Side-chain substitutions in a nanobody against a HicB family antitoxin

The target was a bacterial antitoxin of the HicB family: MLKYKEYIGNNIEYDAEGKIFTGEVLGLRTVLTFQGRTPEEVETSFKETIDLYIEMCKQDDVSPERPYSGKFNVRIPPELHREIALQASAEKMSINDWAIKAFEKAVQ

The starting binder was a nanobody: QLQLVESGGGLVQAGGSMRLSCAASGTLIPDLMGWHRQAPGKQRELVAKIFADFTSYDDSVKGRFTISRDNTKNTVYLQMNSLKVEDTAVYYCAAYVLTAGSEEYWGQGTQVTVSS

Folding the sequences together gives this model.
């Protein structure tokens, strides 16, 4: 896993036919990939791809997407929402903290 | 490592349209592709480029030319509409691979001639 300017690079695979490593930037709708023949080239390609992406966003006057901010929305049945709120209150925690515990258990 | 083959050039009347194609083949996957042109007695200059979903155009062709990319065929296209005599040039396909800095690859060029 690679990290640069809030972006995450992963899914790095080796293509033995081309003798090249390839990876992708996670959590974006825009498809960004990077590649290299060595670990150093892979890391450089990742950083340069991110810098180019940010530059292109500036030229188009748009904000760059932020990958996996830790914020997302869910829609749940109202009855479930009430049950979660009651359980969080009984355990003296926020709904957010209650949900973090539940997500951690589910993903292990 | 990467080879670029252009096609689609030729002679066209002013006001007409033409589509250029550039197929990339080899072991590397180009990150940025684009078209440059060189008119007689002038330096080669950027016409259009595409990176992911981003496109950029020289002011002289904006609104008339459209670059697009077919990732399944690793091919880039330049649709040229409302052609002018000033668009007469050799058009070159270029590709950049972001590995250790920037690696540039160029096609052989295709002549576009716009007659009045």
């Amino acid at each position: 896993m690679l990290k640069y300017k809030e972006y995450i690079g992963n899914n790095i695979e080796y293509d033995a036919e081309g003798k090249i490593f390839t990876g992708e930037v996670l959590g974006l709708r825009t498809v960004l990939t990077f590649q290299g023949r060595t670990p150093e080239e892979v890391e450089t390609s990742f950083k340069e791809t991110i810098d180019l992406y940010i530059e292109m966003c500036k030229q188009d006057d748009v904000s760059p997407e932020r990958p996996y901010s830790g914020k997302f929305n869910v829609r749940i049945p109202p009855e479930l929402h009430r049950e979660i709120a009651l359980q969080a209150s009984a355990e003296k925690m926020s709904i957010n903290d209650w949900a973090i515990k539940a997500f951690e258990k589910a993903v292990q | 490592q990467l080879q670029l083959v252009e096609s689609g050039g030729g002679l066209v009347q002013a006001g007409g349209s033409m589509r250029l194609s550039c197929a990339a083949s080899g072991t590397l996957i180009p990150d940025l592709m684009g078209w440059h042109r060189q008119a007689p007695g002038k330096q080669r200059e950027l016409v259009a480029k595409i990176f992911a979903d981003f496109t950029s155009y020289d002011d002289s062709v904006k609104g008339r030319f459209t670059i697009s990319r077919d990732n399944t065929k690793n091919t880039v296209y330049l649709q040229m509409n409302s052609l002018k005599v000033e668009d007469t040039a050799v058009y070159y396909c270029a590709a950049y691979v972001l590995t250790a800095g920037s690696e540039e690859y160029w096609g052989q060029g295709t002549q576009v001639t716009v007659s009045s």

The site combined a helical face of the target, from E41 to D60, with neighboring strands and loops around I20 and from T30 to R37. The nanobody's CDR1 lay against the strand region, where I29 made a backbone hydrogen bond with target Q35. In CDR2, F51 and F54 covered a hydrophobic patch formed by target L32, L52, Y53, M56 and C57. In CDR3, L98 rested on target E48 and T49, with a backbone hydrogen bond to S45.

Residues are numbered sequentially along each chain, not by an antibody scheme. Each trial began from the best design so far, which I will call the template. All the structures were predicted by computer, and the outcomes were calculated from their interfaces rather than measured.

Trial 1, F51D/L98T/A100K/G101H, came out far behind the starting design in the prediction. The variant could not be placed reliably on the target, so we have only the old contacts to reason from. Putting a charge where F51 had met hydrophobic residues was a plausible cause, as was shortening L98.

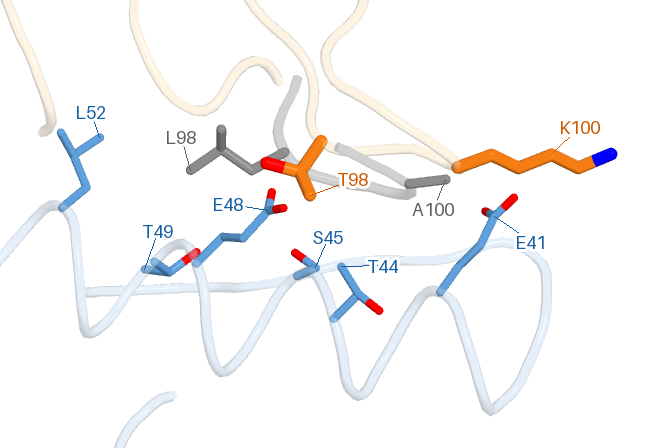
L98T/A100K laid onto the earlier design's pose near target E41, S45, E48 and T49, with old side chains gray, new ones orange and target residues blue. The close-ups each come from a single predicted structure, whose polar contacts are dashed; only those that persist from model to model count as bonds in the text.

Trial 2 made one CDR2 substitution, S56K, and predicted binding was essentially unchanged. The serine had no stable partner, whereas the lysine reached target M56 and Q59 and formed a salt bridge with D60. Such a bridge can cost about as much in lost hydration and flexibility as it returns, which may have happened here. The template stayed as it was.

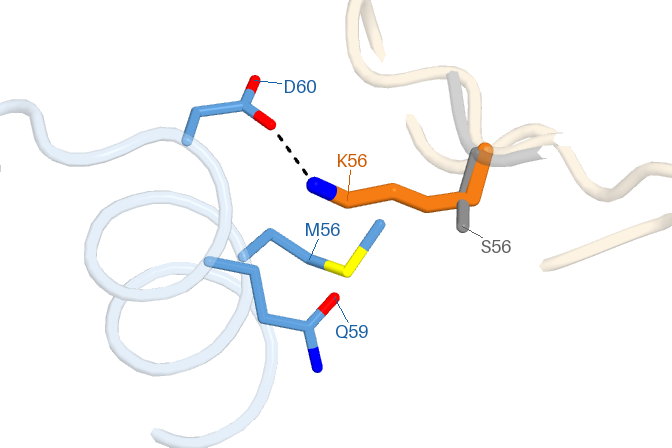
S56K beside target M56, Q59 and D60.

In trial 3, T27K/F54I/T99S/G101Y ranked lower. In the template, T27 had touched target G18, T99 had touched Q35, and F54 had lain across Y53, M56 and C57. The variant's position was uncertain. Losing the F54 ring may have mattered, but its effect could not be separated from the others.

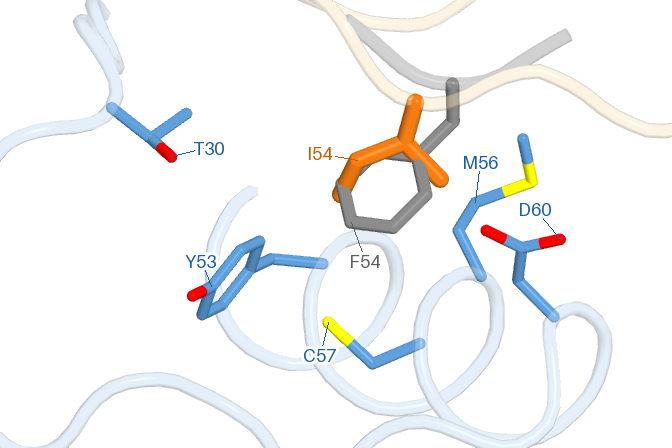
F54I with target Y53, M56 and C57.

Trial 4, L28D/Y96F/L98F, gave a predicted loss. F98 kept the backbone bond to target S45 and packed against S45, E48 and L52, leaving T49. Binder position 96 made no lasting contact either way. D28 gave up leucine's light contacts with target I20, Q35 and R37, and neighboring I29 lost its bond to Q35. Binder D31 gained hydrogen bonds to target T33, apparently too little compensation.

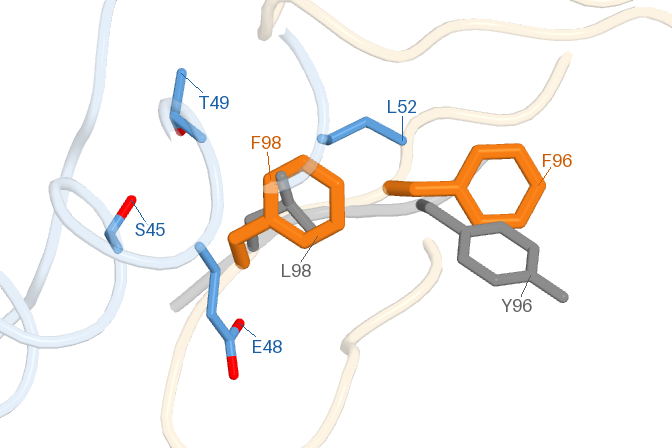
L98F/Y96F with target S45, E48, T49 and L52.

Trial 5 introduced L32V in the binder's CDR1, and it came out ahead in the prediction. The leucine had made no consistent contact, and the valine only grazed target L52, but binder F51 now also reached target T49. Perhaps the smaller side chain let that ring settle against the helix. This variant became the template.

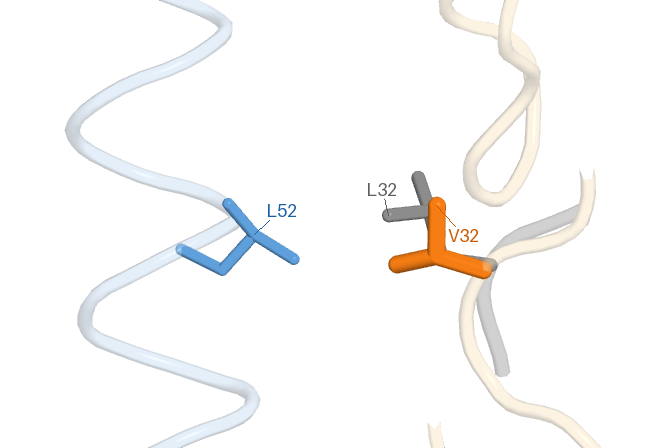
Binder L32V next to target L52.

Trial 6, F51L/D53H/T99K/A100L, was predicted to be very harmful, and no dependable binding arrangement emerged. D53, T99 and A100 had only skimmed the target, whereas F51 had sat among target L32, T49, L52, Y53 and M56. That made the lost ring the leading suspect, though an unproven one.

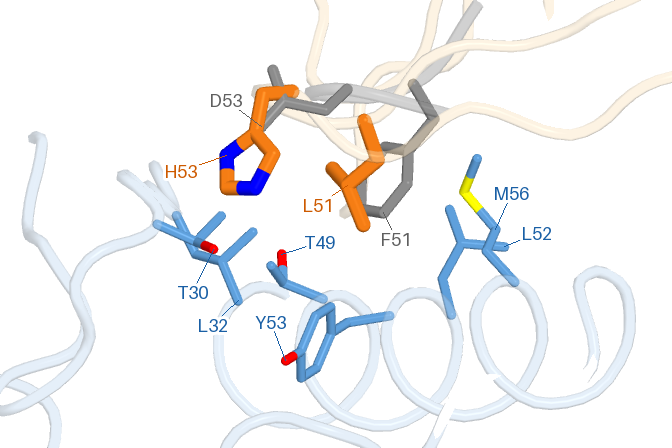
F51L/D53H facing target T30, L32, L52, Y53 and M56.

With I29L/F51M/D53T in trial 7, predicted binding was sharply reduced. Again the nanobody could not be positioned with confidence. Flexible methionine may have been a poor substitute for a flat ring on the hydrophobic patch, and replacing I29 could also have disturbed its backbone bond to target Q35.

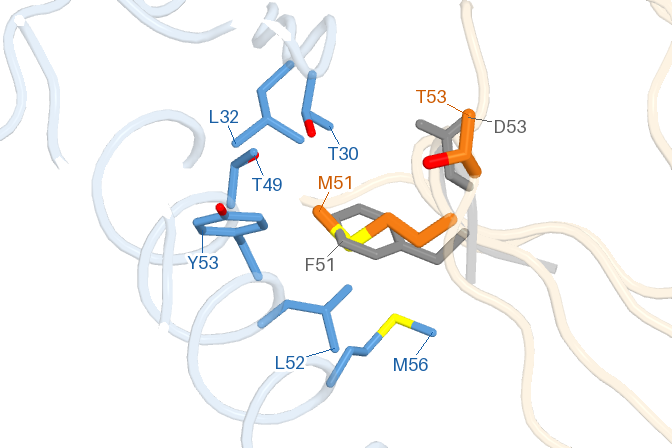
F51M/D53T among target T30, L32, L52, Y53 and M56.

Trial 8, D31N/A100G/G101R, ranked about level with the template. In CDR1, N31 turned a light touch into a hydrogen bond with the backbone of target T33. In CDR3, G100 remained peripheral, while R101 brought a positive charge close to target R37. Binder F51 also lost target T49. Gains and costs may have cancelled, and nothing was carried forward.

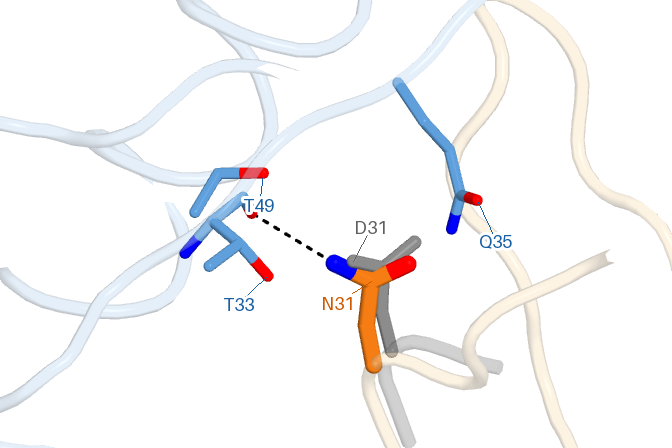
D31N near target T33, Q35 and T49.

Trial 9 changed CDR1 by L28V alone and came out behind in the prediction. Leucine had brushed target I20, Q35 and R37, while valine packed against I20 only. This suggested that reaching across that surface mattered more than one closer contact.

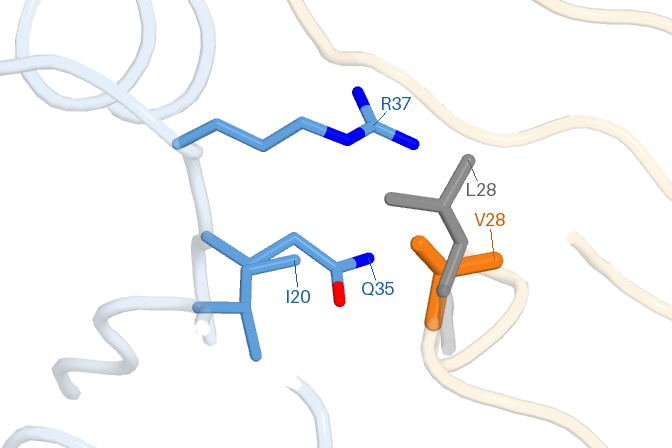
L28V opposite target I20, Q35 and R37.

Trial 10 rewrote a stretch of CDR3 with T99N/A100G/G101Y/S102K, for a predicted gain. The old residues had made glancing contacts at most. Now N99 and G100 formed backbone hydrogen bonds with target E48, and Y101 leaned on E41, although K102 found no regular partner. Binder D31 also gained a hydrogen bond to target Q35. The benefit may have come from a loop shape that presented its backbone to the acidic helix. All four substitutions entered the template.

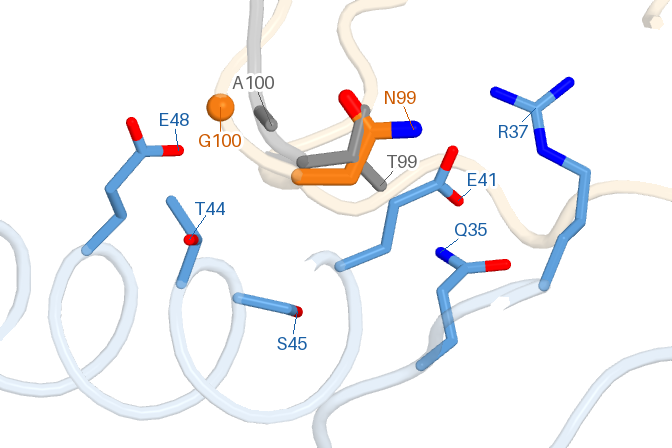
T99N/A100G alongside target E41, T44, S45 and E48.

In trial 11, V32F/F54Y/N99M ranked far lower. The larger residues all found contacts: binder F32 with target L52, Y54 with the old patch plus D60, and M99 with Q35, G36 and E41. However, position 99 lost its backbone bond to target E48, and both F51 and L98 lost target T49. The added bulk may have displaced contacts worth more than the new ones.

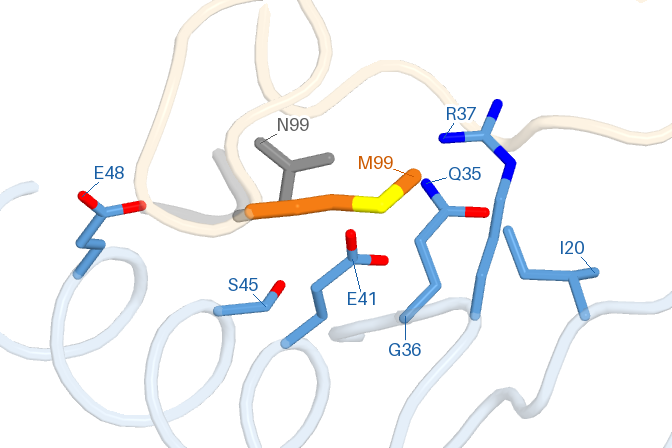
N99M with target Q35, G36, E41 and E48.

Trial 12, F51L/F54I/N99Q/Y101P, brought a large predicted loss. The aliphatic replacements still reached the hydrophobic patch, but L51 missed target T49 and I54 missed C57. In CDR3, Q99 lay against target I20 and Q35, P101 left E41, and the backbone bonds to E48 disappeared. Either loop could have been responsible, or both.

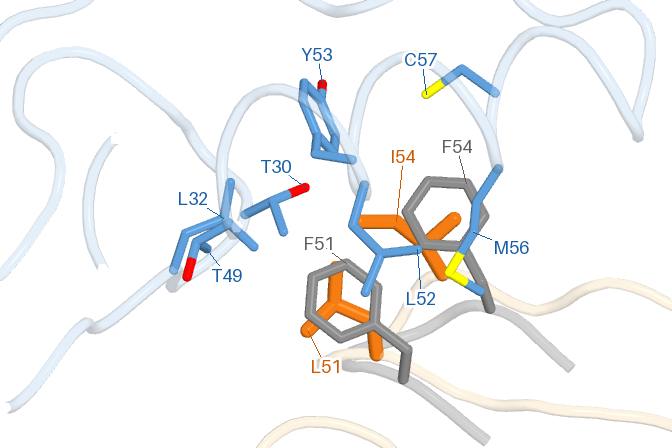
F51L/F54I against target L32, T49, L52, Y53, M56 and C57.

Trial 13 was a single CDR3 substitution, V97S, and predicted binding was greatly reduced. Valine had only just reached target Q35. Serine lost that touch, and binder D31 lost its hydrogen bond to the same residue. These small changes hardly explained so large an effect; possibly valine supported the shape of the binding loops.

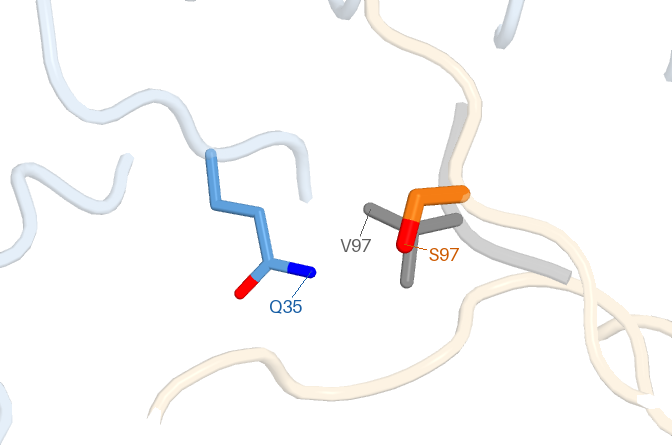
V97S near target Q35.

Trial 14 applied S56K to the current template, where it was predicted to be harmless but no help. This time the lysine merely grazed target Q59, much as serine had grazed M56 and Q59, and no salt bridge appeared. The template was retained.

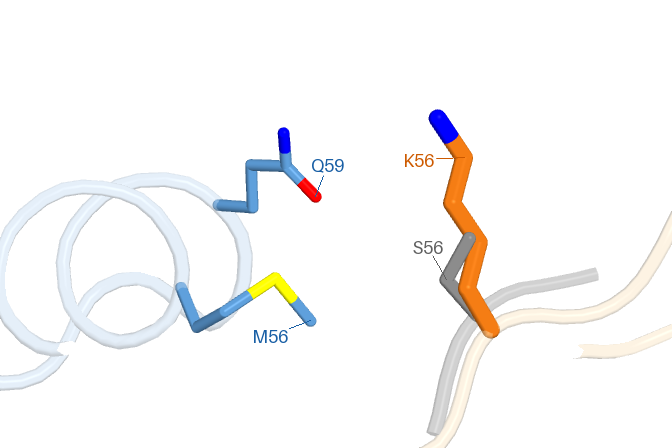
S56K with target M56 and Q59.

In trial 15, L28F/S56K/Y96L ranked higher. Where leucine had touched lightly, F28 packed across target I20, Q35, G36 and R37. K56 remained marginal, and position 96 still had no stable contact. Elsewhere, binder T27 gained target I20, Y101 hydrogen-bonded to E41, and K102 met E48, although some contacts were lost, including the N99 bond to E48. The new ring was the likeliest contributor, but it was not tested alone. This variant became the template.

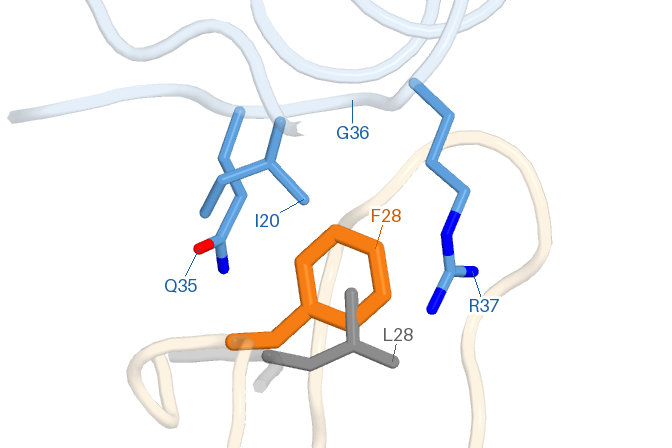
L28F beside target I20, Q35, G36 and R37.

Trial 16, Y101K, left predicted binding about the same. Tyrosine's packing and hydrogen bond with target E41 gave way to a salt bridge with that glutamate, and binder L98 picked up target L52. The two ways of engaging E41 seemed comparable, and the template kept its tyrosine.

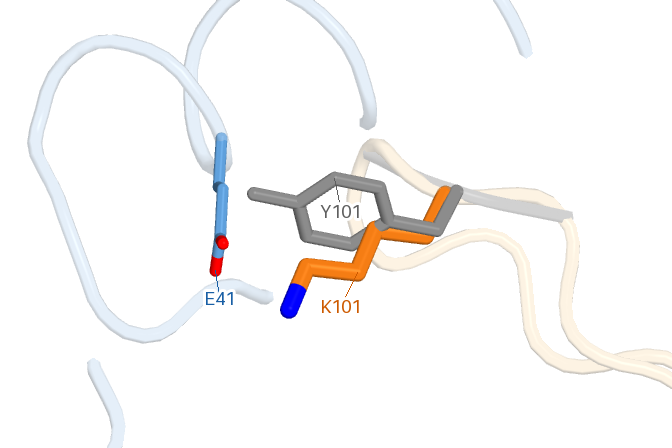
Y101K facing target E41.

Trial 17, I29N/V32W/F54Q, fell behind in the prediction. The nanobody sat differently, with W32 on target Y53 and M56 and hydrogen-bonded to D60. Q54 had left that patch for target V62, and N29 lacked the backbone bond to Q35. The tryptophan may have taken over part of the surface F54 had covered, at the expense of the overall fit.

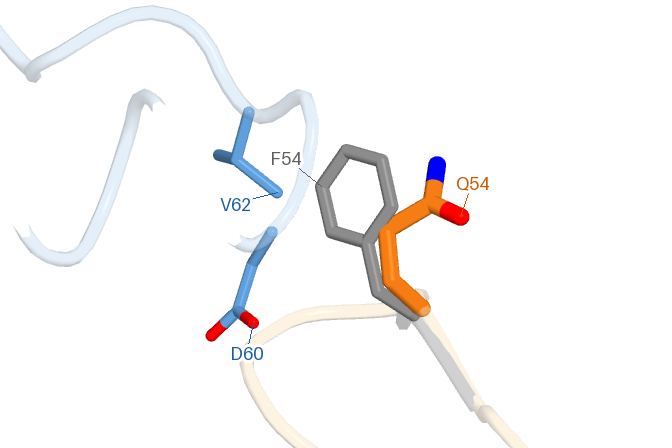
F54Q near target D60 and V62, with the old binder laid onto the new pose.

For trial 18, F28S/F54K/K56R, the predicted loss was large. S28 retained only a faint contact with target Q35, and K54 kept only M56 from the former patch. R56 gained a hydrogen bond to target Q59, and binder D31 and G100 gained others, but these apparently could not replace the packing of two aromatic rings.

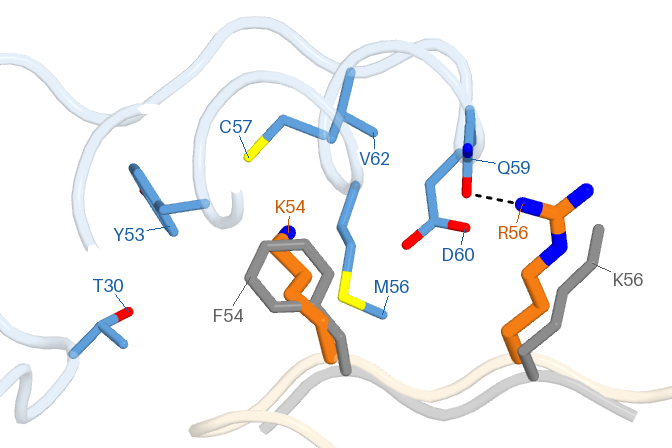
F54K/K56R with target Y53, M56, C57 and Q59.

The best design overall was therefore that of trial 15, which carried L28F/L32V/S56K/Y96L/T99N/A100G/G101Y/S102K and came out far ahead of the start in the prediction.

Its sequence was: QLQLVESGGGLVQAGGSMRLSCAASGTFIPDVMGWHRQAPGKQRELVAKIFADFTKYDDSVKGRFTISRDNTKNTVYLQMNSLKVEDTAVYYCAALVLNGYKEEYWGQGTQVTVSS

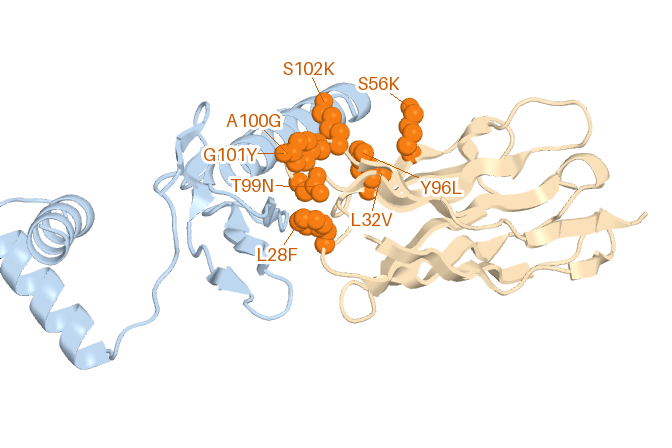
The whole final complex, with the target pale blue, the binder pale orange and side chains that differ from the start as orange spheres.

So what did this target want from a binder? The predictions favored phenylalanines on two surfaces: binder F28 over target I20 and Q35 to R37, and binder F51 and F54 on the hydrophobic patch around target Y53 and M56. Every variant replacing F51 or F54 ranked lower, although each also carried other substitutions. Backbone hydrogen bonds from I29 to target Q35 and from L98 to target S45 accompanied this packing.

The predictions also favored valine at binder positions 32 and 97, probably as support for the interface, and a CDR3 with N99, G100 and K102 along the acidic helix, with either tyrosine or lysine at 101 to engage target E41. Binder position 56 accepted serine or lysine about equally. The things to avoid were small or polar side chains at 28, serine at 97 and, less certainly, bulky ones at 32. Above all, the predictions argued against giving up aromatic packing, even when extra hydrogen bonds appeared in exchange.